Mutating a minibinder against a bacterial RNA ligase

The target was a 2'-5' RNA ligase from Burkholderiales, or possibly one domain of it, and the binder was an 87-residue miniprotein.

Target sequence: MANAQQILTLEVKDKKIQDLFVDLRSRFNRVGKIPSSPHVTIRGPYKTAVSSRRSKQIMQRLSHEPKLRLSGVGRFELADCHVVYLSVQGEALRKVWWKPDFPINQFGFNPHITVFKGDKASADRVFDALTQFSVECPIELFELRVDVIGQGALNFEN

Starting binder sequence: MEKERYRLIKERYDPGNEKDYLRGEVIVFSLEEFKQFVRKVLFAELLSDDDDDDFEPDTVESYRLEVWDDGRWRAAPIKEDEEEALQ

Predicted complex (target, then binder):
């Protein structure tokens, strides 16, 4: 794979957060793109691979630090795309987060779970709904996932 | 029953190209979480240290910190040492 790239994500498995995504899909009738599973991108896409040893160190660090949590609702307003996300807090992420290569990292270190991407009107509705829920909850069940993207593969934003 | 809300708004604008306008907004529901979020955004340490000298953009960036009070957003009351740490 001459141009293979690697993305490193935390796949969030908490039932409460999974149920939130089910609710969002039910409410918004596929008006835009809602990811199939909640995840936090912490590195990539990059050509340099993450070794098995480093992956284990990342998981060890995440399990030994103050727990991750959802705390905050955000959005990015781009000229032709609006993104709504849940903000993730937890100092352990700062030590494993390696500048994801996205145009929407304007807040610097801002790990997040994207919930919606689409037009402004729909994004406004999603953002308002999430704000009314005041989503704050721990993230206790997660897996580190390594995805390899080959040449020509489509790449989605977070 | 109205919950606390604090927000950070950050805008980036290139006066010569309106398509480069970016606006980000985050609402956080407690003061303590909001302070942590602001520190995270402004003072985060990243794993990479190889791209600093080329990072002087000509774009205009701004941010503001607000609190929801009585049906409107107002400037958030941030203490001097927290504001100084934000510089």
């Amino acid at each position: 794979m001459a141009n293979a790239q690697q993305i490193l994500t935390l796949e969030v498995k908490d039932k409460k957060i999974q149920d939130l995504f089910v609710d969002l899909r039910s409410r918004f009738n596929r008006v835009g793109k809602i990811p199939s599973s909640p995840h936090v991108t912490i590195r990539g896409p990059y050509k340099t691979a993450v070794s098995s040893r480093r992956s284990k160190q990342i998981m060890q660090r995440l399990s030994h630090e103050p727990k991750l949590r959802l705390s905050g609702v955000g959005r990015f307003e781009l000229a032709d795309c609006h993104v709504v996300y849940l903000s993730v807090q937890g100092e352990a992420l700062r030590k494993v987060w390696w500048k994801p290569d996205f145009p929407i990292n304007q807040f610097g270190f801002n790990p997040h779970i994207t919930v919606f991407k689409g037009d402004k009107a729909s994004a406004d509705r999603v953002f308002d709904a999430l704000t009314q829920f005041s989503v704050e909850c721990p993230i206790e069940l997660f897996e580190l996932r390594v995805d390899v993207i080959g040449q020509g593969a489509l790449n989605f934003e977070n | 029953m109205e919950k606390e809300r604090y927000r950070l708004i950050k805008e980036r604008y290139d006066p010569g190209n309106e398509k480069d306008y970016l606006r980000g907004e985050v609402i956080v529901f407690s003061l303590e979480e909001f302070k942590q979020f602001v520190r995270k955004v402004l003072f985060a340490e990243l794993l990479s240290d190889d791209d600093d000298d080329d990072f002087e953009p000509d774009t205009v960036e701004s941010y503001r910190l607000e609190v929801w009070d009585d049906g409107r957003w107002r400037a958030a009351p941030i203490k001097e040492d927290e504001e100084e740490a934000l510089q």

The site took in the target's strand residues Ser71 to Glu77 and Tyr85 to Gln89, the region around Phe107, and a helix bearing Phe127. The binder met it mainly with two strands and a helix. All structures and binding outcomes here were predicted by computation, not measured.

1. Ile27Leu + Phe29Leu changed the binder's second strand and the following loop. Ile27 had paired its backbone with the target's Val73 and rested on Phe127, while Phe29 touched Val73, Thr131, Ser134 and Glu136. Predicted affinity decreased sharply, and no reliable complex emerged. Lost strand preference or lost aromatic surface could have been responsible; this variant alone could not separate them.

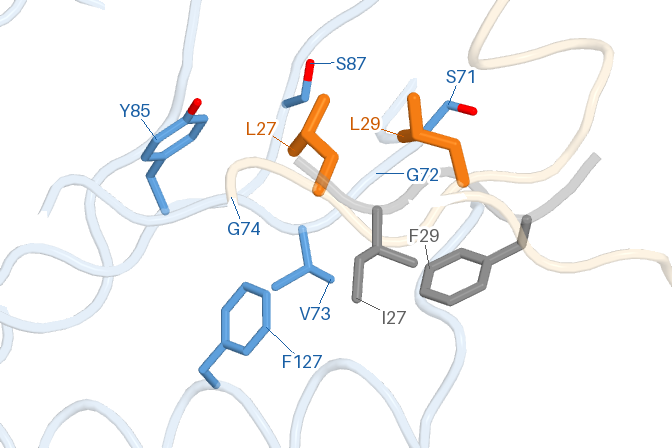
Ile27Leu + Phe29Leu overlaid on the earlier pose near Val73 and Phe127, with old side chains gray, new ones orange and target residues blue. These views use one predicted model apiece and draw its polar contacts as dashes; the description keeps to bonds found in a majority of the models.

2. Lys10Glu reversed a charge on the binder's first strand, where lysine had hydrogen-bonded to the backbone of the target's Gln106 and lain against Phe107. The variant was a far poorer predicted binder, with no dependable pose. Glutamate cannot donate a hydrogen bond to a backbone carbonyl, which probably mattered.

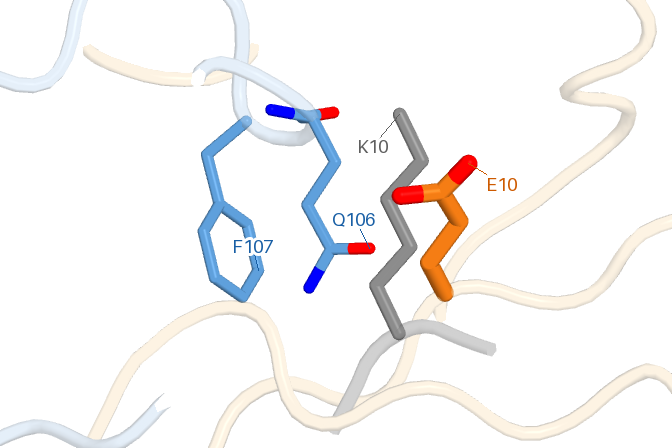
Lys10Glu overlaid on the earlier pose beside the target's Gln106 and Phe107.

3. Glu25Asp shortened a second-strand residue that had made backbone pairing and a salt bridge with the target's Arg75, touched Phe127 and sat near the like-charged Glu77. The mutation was predicted to be very harmful, leaving the binder's placement uncertain. Charge alone was evidently insufficient: aspartate has less reach and suits strands less well.

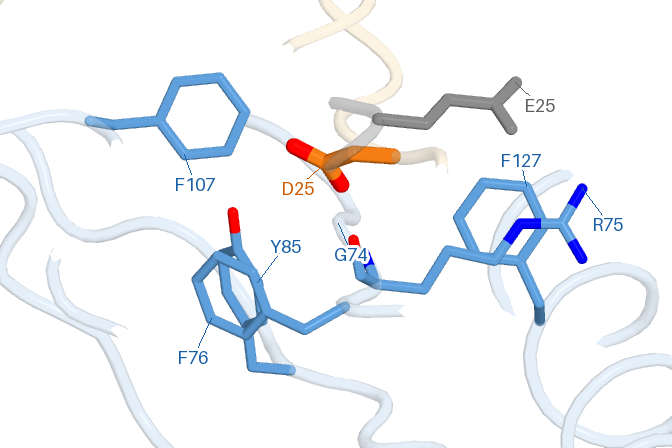
Glu25Asp overlaid on the earlier pose near the target's Arg75 and Phe127.

4. Val26Asn put a polar group where the binder's valine had nestled against the target's Gly74, Tyr85 and Phe107. Predicted affinity was essentially unchanged. Asparagine hydrogen-bonded to Tyr85, perhaps offsetting the lost packing while staying compact. With no clear gain, it was not kept.

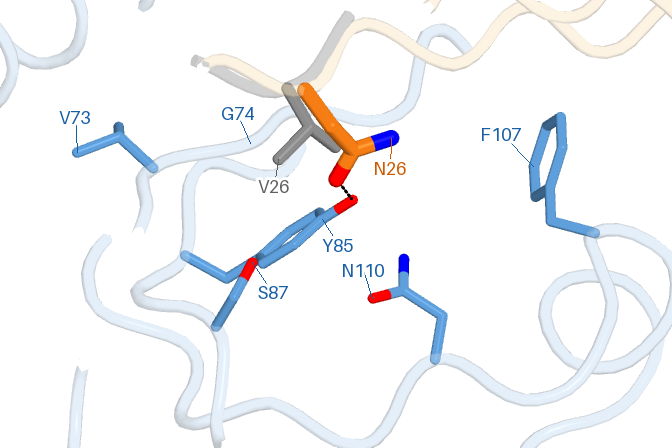
Val26Asn near the target's Gly74, Tyr85 and Phe107.

5. Glu33Trp replaced a helix residue of the binder that had formed a salt bridge with the target's Arg69 and a hydrogen bond with Ser71. It was predicted to be harmless, though no improvement, and was not adopted. Tryptophan lay against Ser71 and Gln89, and the binder's Lys40 exchanged its bond to Val88 for a salt bridge with Glu91. These contacts may have compensated for those lost.

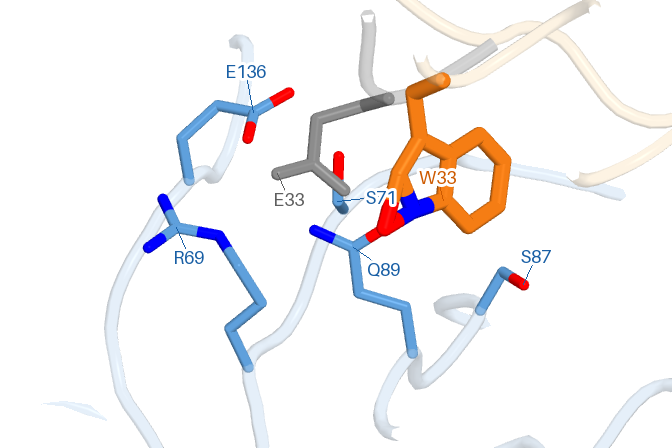
Glu33Trp near the target's Arg69, Ser71 and Gln89.

6. Lys3Arg + Lys40Pro altered a loop and the helix. The binder's Lys3 had touched the target's Ser134; Lys40 had hydrogen-bonded to the Val88 backbone and leaned on Phe109 and Pro111. The pair gave a poorer predicted binder. Arg3 stayed on Ser134 and added a salt bridge with Glu136, but Pro40 only grazed Arg94. Proline, which disrupts helices, was the likelier culprit, although neither mutation was tested alone.

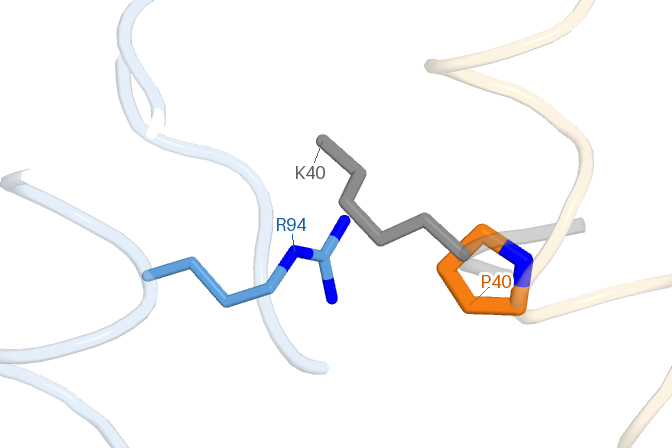
Lys40Pro near the target's Arg94, with the old binder overlaid on the new pose.

7. Val26Arg brought a long, charged side chain to the binder position facing the target's Gly74, Tyr85 and Phe107. Predicted affinity decreased steeply, and no credible arrangement was found. Since asparagine had been tolerated, bulk or buried charge was a likelier problem than polarity itself.

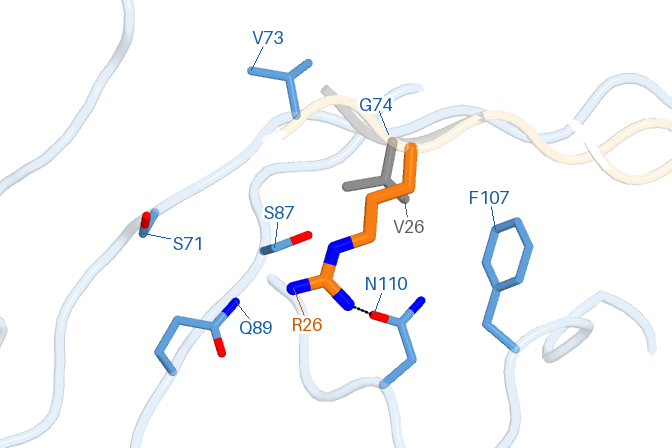
Val26Arg near the target's Gly74, Ser87 and Phe107.

8. Val41His enlarged a helix residue that had rested on the target's Phe107. This was predicted to be harmful. Histidine kept that contact, reached Asn110 and hydrogen-bonded to the Phe109 backbone. However, the binder's Glu33 lost its bond to Ser71, and Lys40 traded Val88 for Glu91, suggesting that the ring nudged the helix aside.

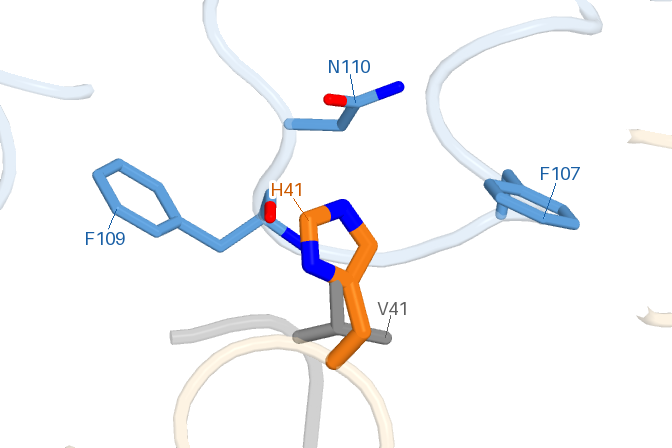
Val41His near the target's Phe107, Phe109 and Asn110.

9. Ile27Thr + Gln36Asn shrank two binder residues: the isoleucine that met the target's Val73 and Phe127, and a helix glutamine hydrogen-bonded to Arg69. Predicted affinity decreased. Thr27 preserved the backbone pairing but no longer packed against Phe127, Asn36 scarcely reached Arg69, and the binder's Glu33 let go of Ser71. Either shortening could have contributed.

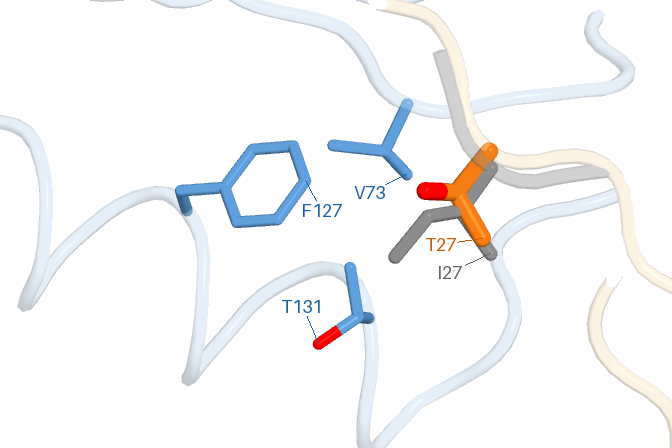
Ile27Thr near the target's Val73, Phe127 and Thr131.

10. Val26Met offered a longer hydrophobic side chain in place of the valine packed against the target's Gly74, Tyr85 and Phe107. The result was a poorer predicted binder. Methionine touched Gly72, Val73, Tyr85 and Ser87 but not Phe107, and the binder's Lys40 lost its bond to Val88. Taken with asparagine and arginine, this suggested that the space favored short side chains.

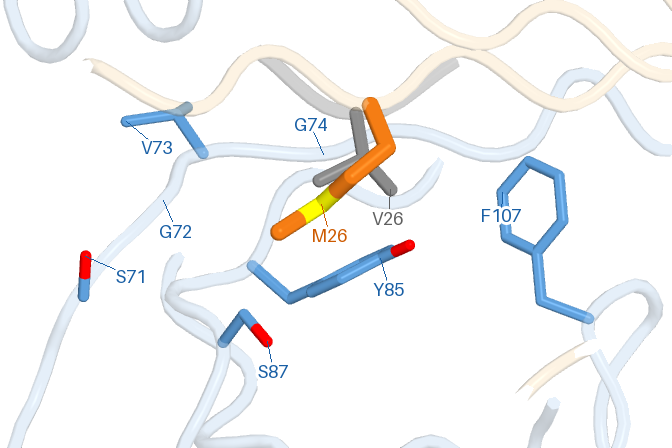
Val26Met near the target's Gly72, Val73, Tyr85 and Ser87.

11. Ile27Leu, now alone, swapped the binder residue contacting the target's Val73 and Phe127 for its isomer. It was predicted to be severely harmful, yielding no trustworthy pose, and so was enough to account for variant 1. Isoleucine and threonine both branch at the beta carbon, which favors strands. Leucine does not, which may explain why it fared worse than the threonine variant.

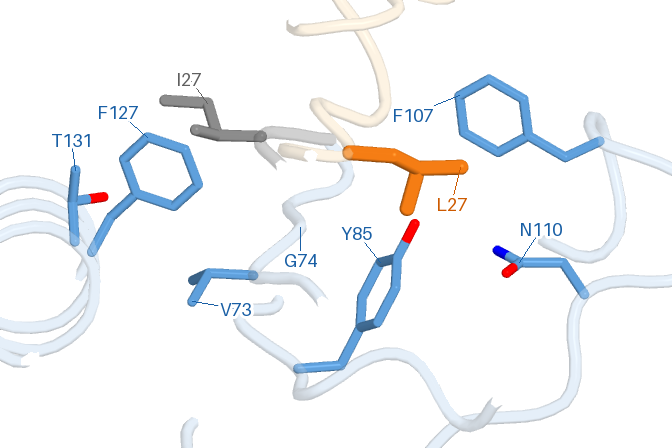
Ile27Leu overlaid on the earlier pose near the target's Val73 and Phe127.

12. Arg23Gln + Phe37His changed the second strand and the helix. The binder's Arg23 had made backbone pairing and a salt bridge with the target's Glu77, despite lying near Arg75; Phe37 had only brushed Ser87, Gln89 and Asn110. Predicted affinity decreased greatly, with no well-defined complex. Losing the salt bridge was a plausible cause, but the histidine could not be excluded.

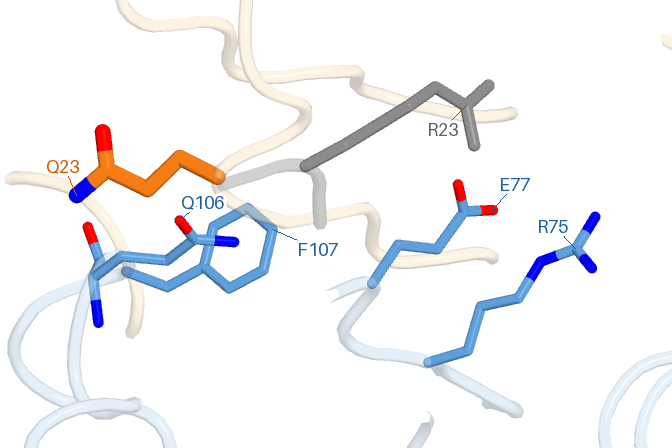
Arg23Gln overlaid on the earlier pose near the target's Arg75 and Glu77.

13. Glu25Leu + Glu45Met removed two acidic groups from the binder. Glu25 had engaged the target's Arg75 and Phe127, whereas Glu45, in a loop, had no consistent contact. This was a much poorer predicted binder that could not be placed reliably. Leucine's inability to form the Arg75 salt bridge seemed the likelier reason, though it was not isolated.

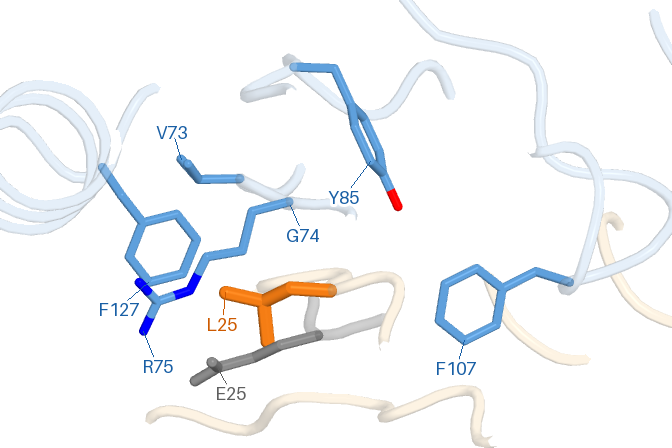
Glu25Leu overlaid on the earlier pose near the target's Arg75 and Phe127.

14. Glu25Pro replaced the same strand glutamate, whose backbone and side chain had both held the target's Arg75. The predicted harm was large, and the pose was unresolved. Proline lacks both the carboxylate and the backbone NH used in strand pairing. All three replacements were consistent with a need for glutamate's combined length and charge.

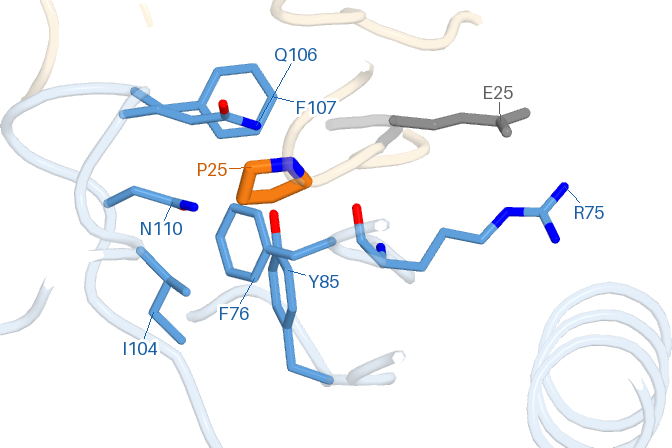
Glu25Pro overlaid on the earlier pose near the target's Arg75, Phe76 and Tyr85.

15. Phe37Gln exchanged the helix aromatic that had lightly touched the target's Ser87, Gln89 and Asn110. Predicted affinity increased. Gln37 hydrogen-bonded to Ser87, as did the binder's Lys40, and its Phe43 reached the target's Phe109, although Lys10 slipped off Phe107 and Phe29 off Val73. A flexible amide probably suited this polar patch better than a ring; histidine's effect in variant 12 remained unknown. The mutation was carried forward into the best design so far.

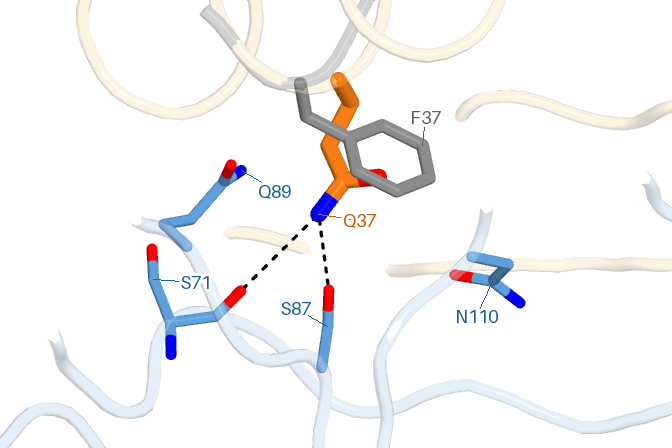
Phe37Gln near the target's Ser71, Ser87 and Gln89.

16. Arg12His + Asp14Asn was added to that design. The binder's Arg12, on the first strand, had touched the target's Gln106, while Asp14, in a loop, had no lasting contact. The pair was predicted to be helpful and was kept. His12 still touched Gln106, and Asn14 remained free. The binder's Leu8 and Lys10 gained packing on Phe107, and Asp20 on Phe102, while Lys3 left Ser134, Val26 left Gly74 and Arg23 moved away from Arg75's like charge. A subtle repositioning may have helped, but neither mutation could be credited separately.

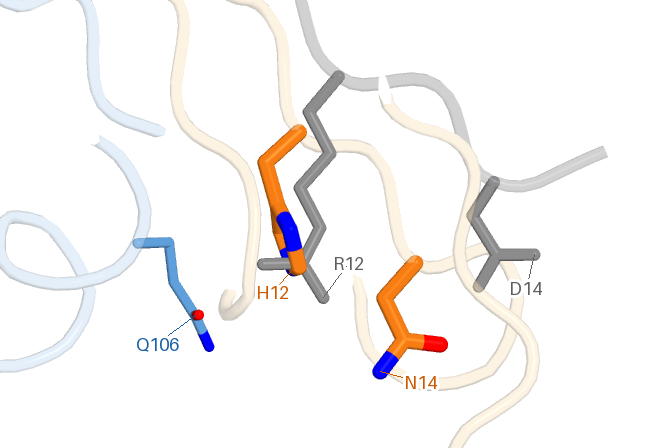
Arg12His + Asp14Asn with the target's Gln106.

The best design overall carried Arg12His + Asp14Asn + Phe37Gln. It was a far better predicted binder than the start, with a confidently modelled interface.

Final binder sequence: MEKERYRLIKEHYNPGNEKDYLRGEVIVFSLEEFKQQVRKVLFAELLSDDDDDDFEPDTVESYRLEVWDDGRWRAAPIKEDEEEALQ

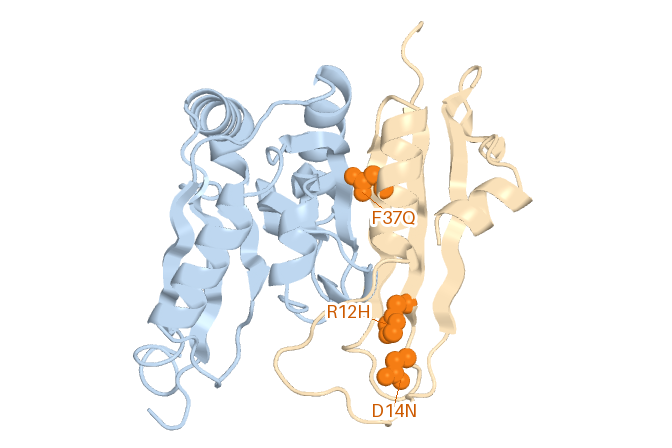
The final complex, with the target pale blue, the binder pale orange and side chains differing from the start as orange spheres.

Against this target, the predictions favored a binder strand paired with the target's Val73, Arg75 and Glu77. That strand did best with glutamate at 25 for Arg75, a compact residue at 26 and isoleucine at 27 for Phe127; the support for Arg23 was less direct. Lys10 suited the target's Gln106 and Phe107. On the binder's helix, the predictions favored glutamine at 37 for Ser87, valine over histidine at 41 and probably lysine at 40, while position 33 was more forgiving. His12 and Asn14 were supported only as a pair. The changes to avoid were an acid at 10, long side chains at 26, proline in the contacting strand or helix, and even the seemingly mild swaps Glu25Asp and Ile27Leu.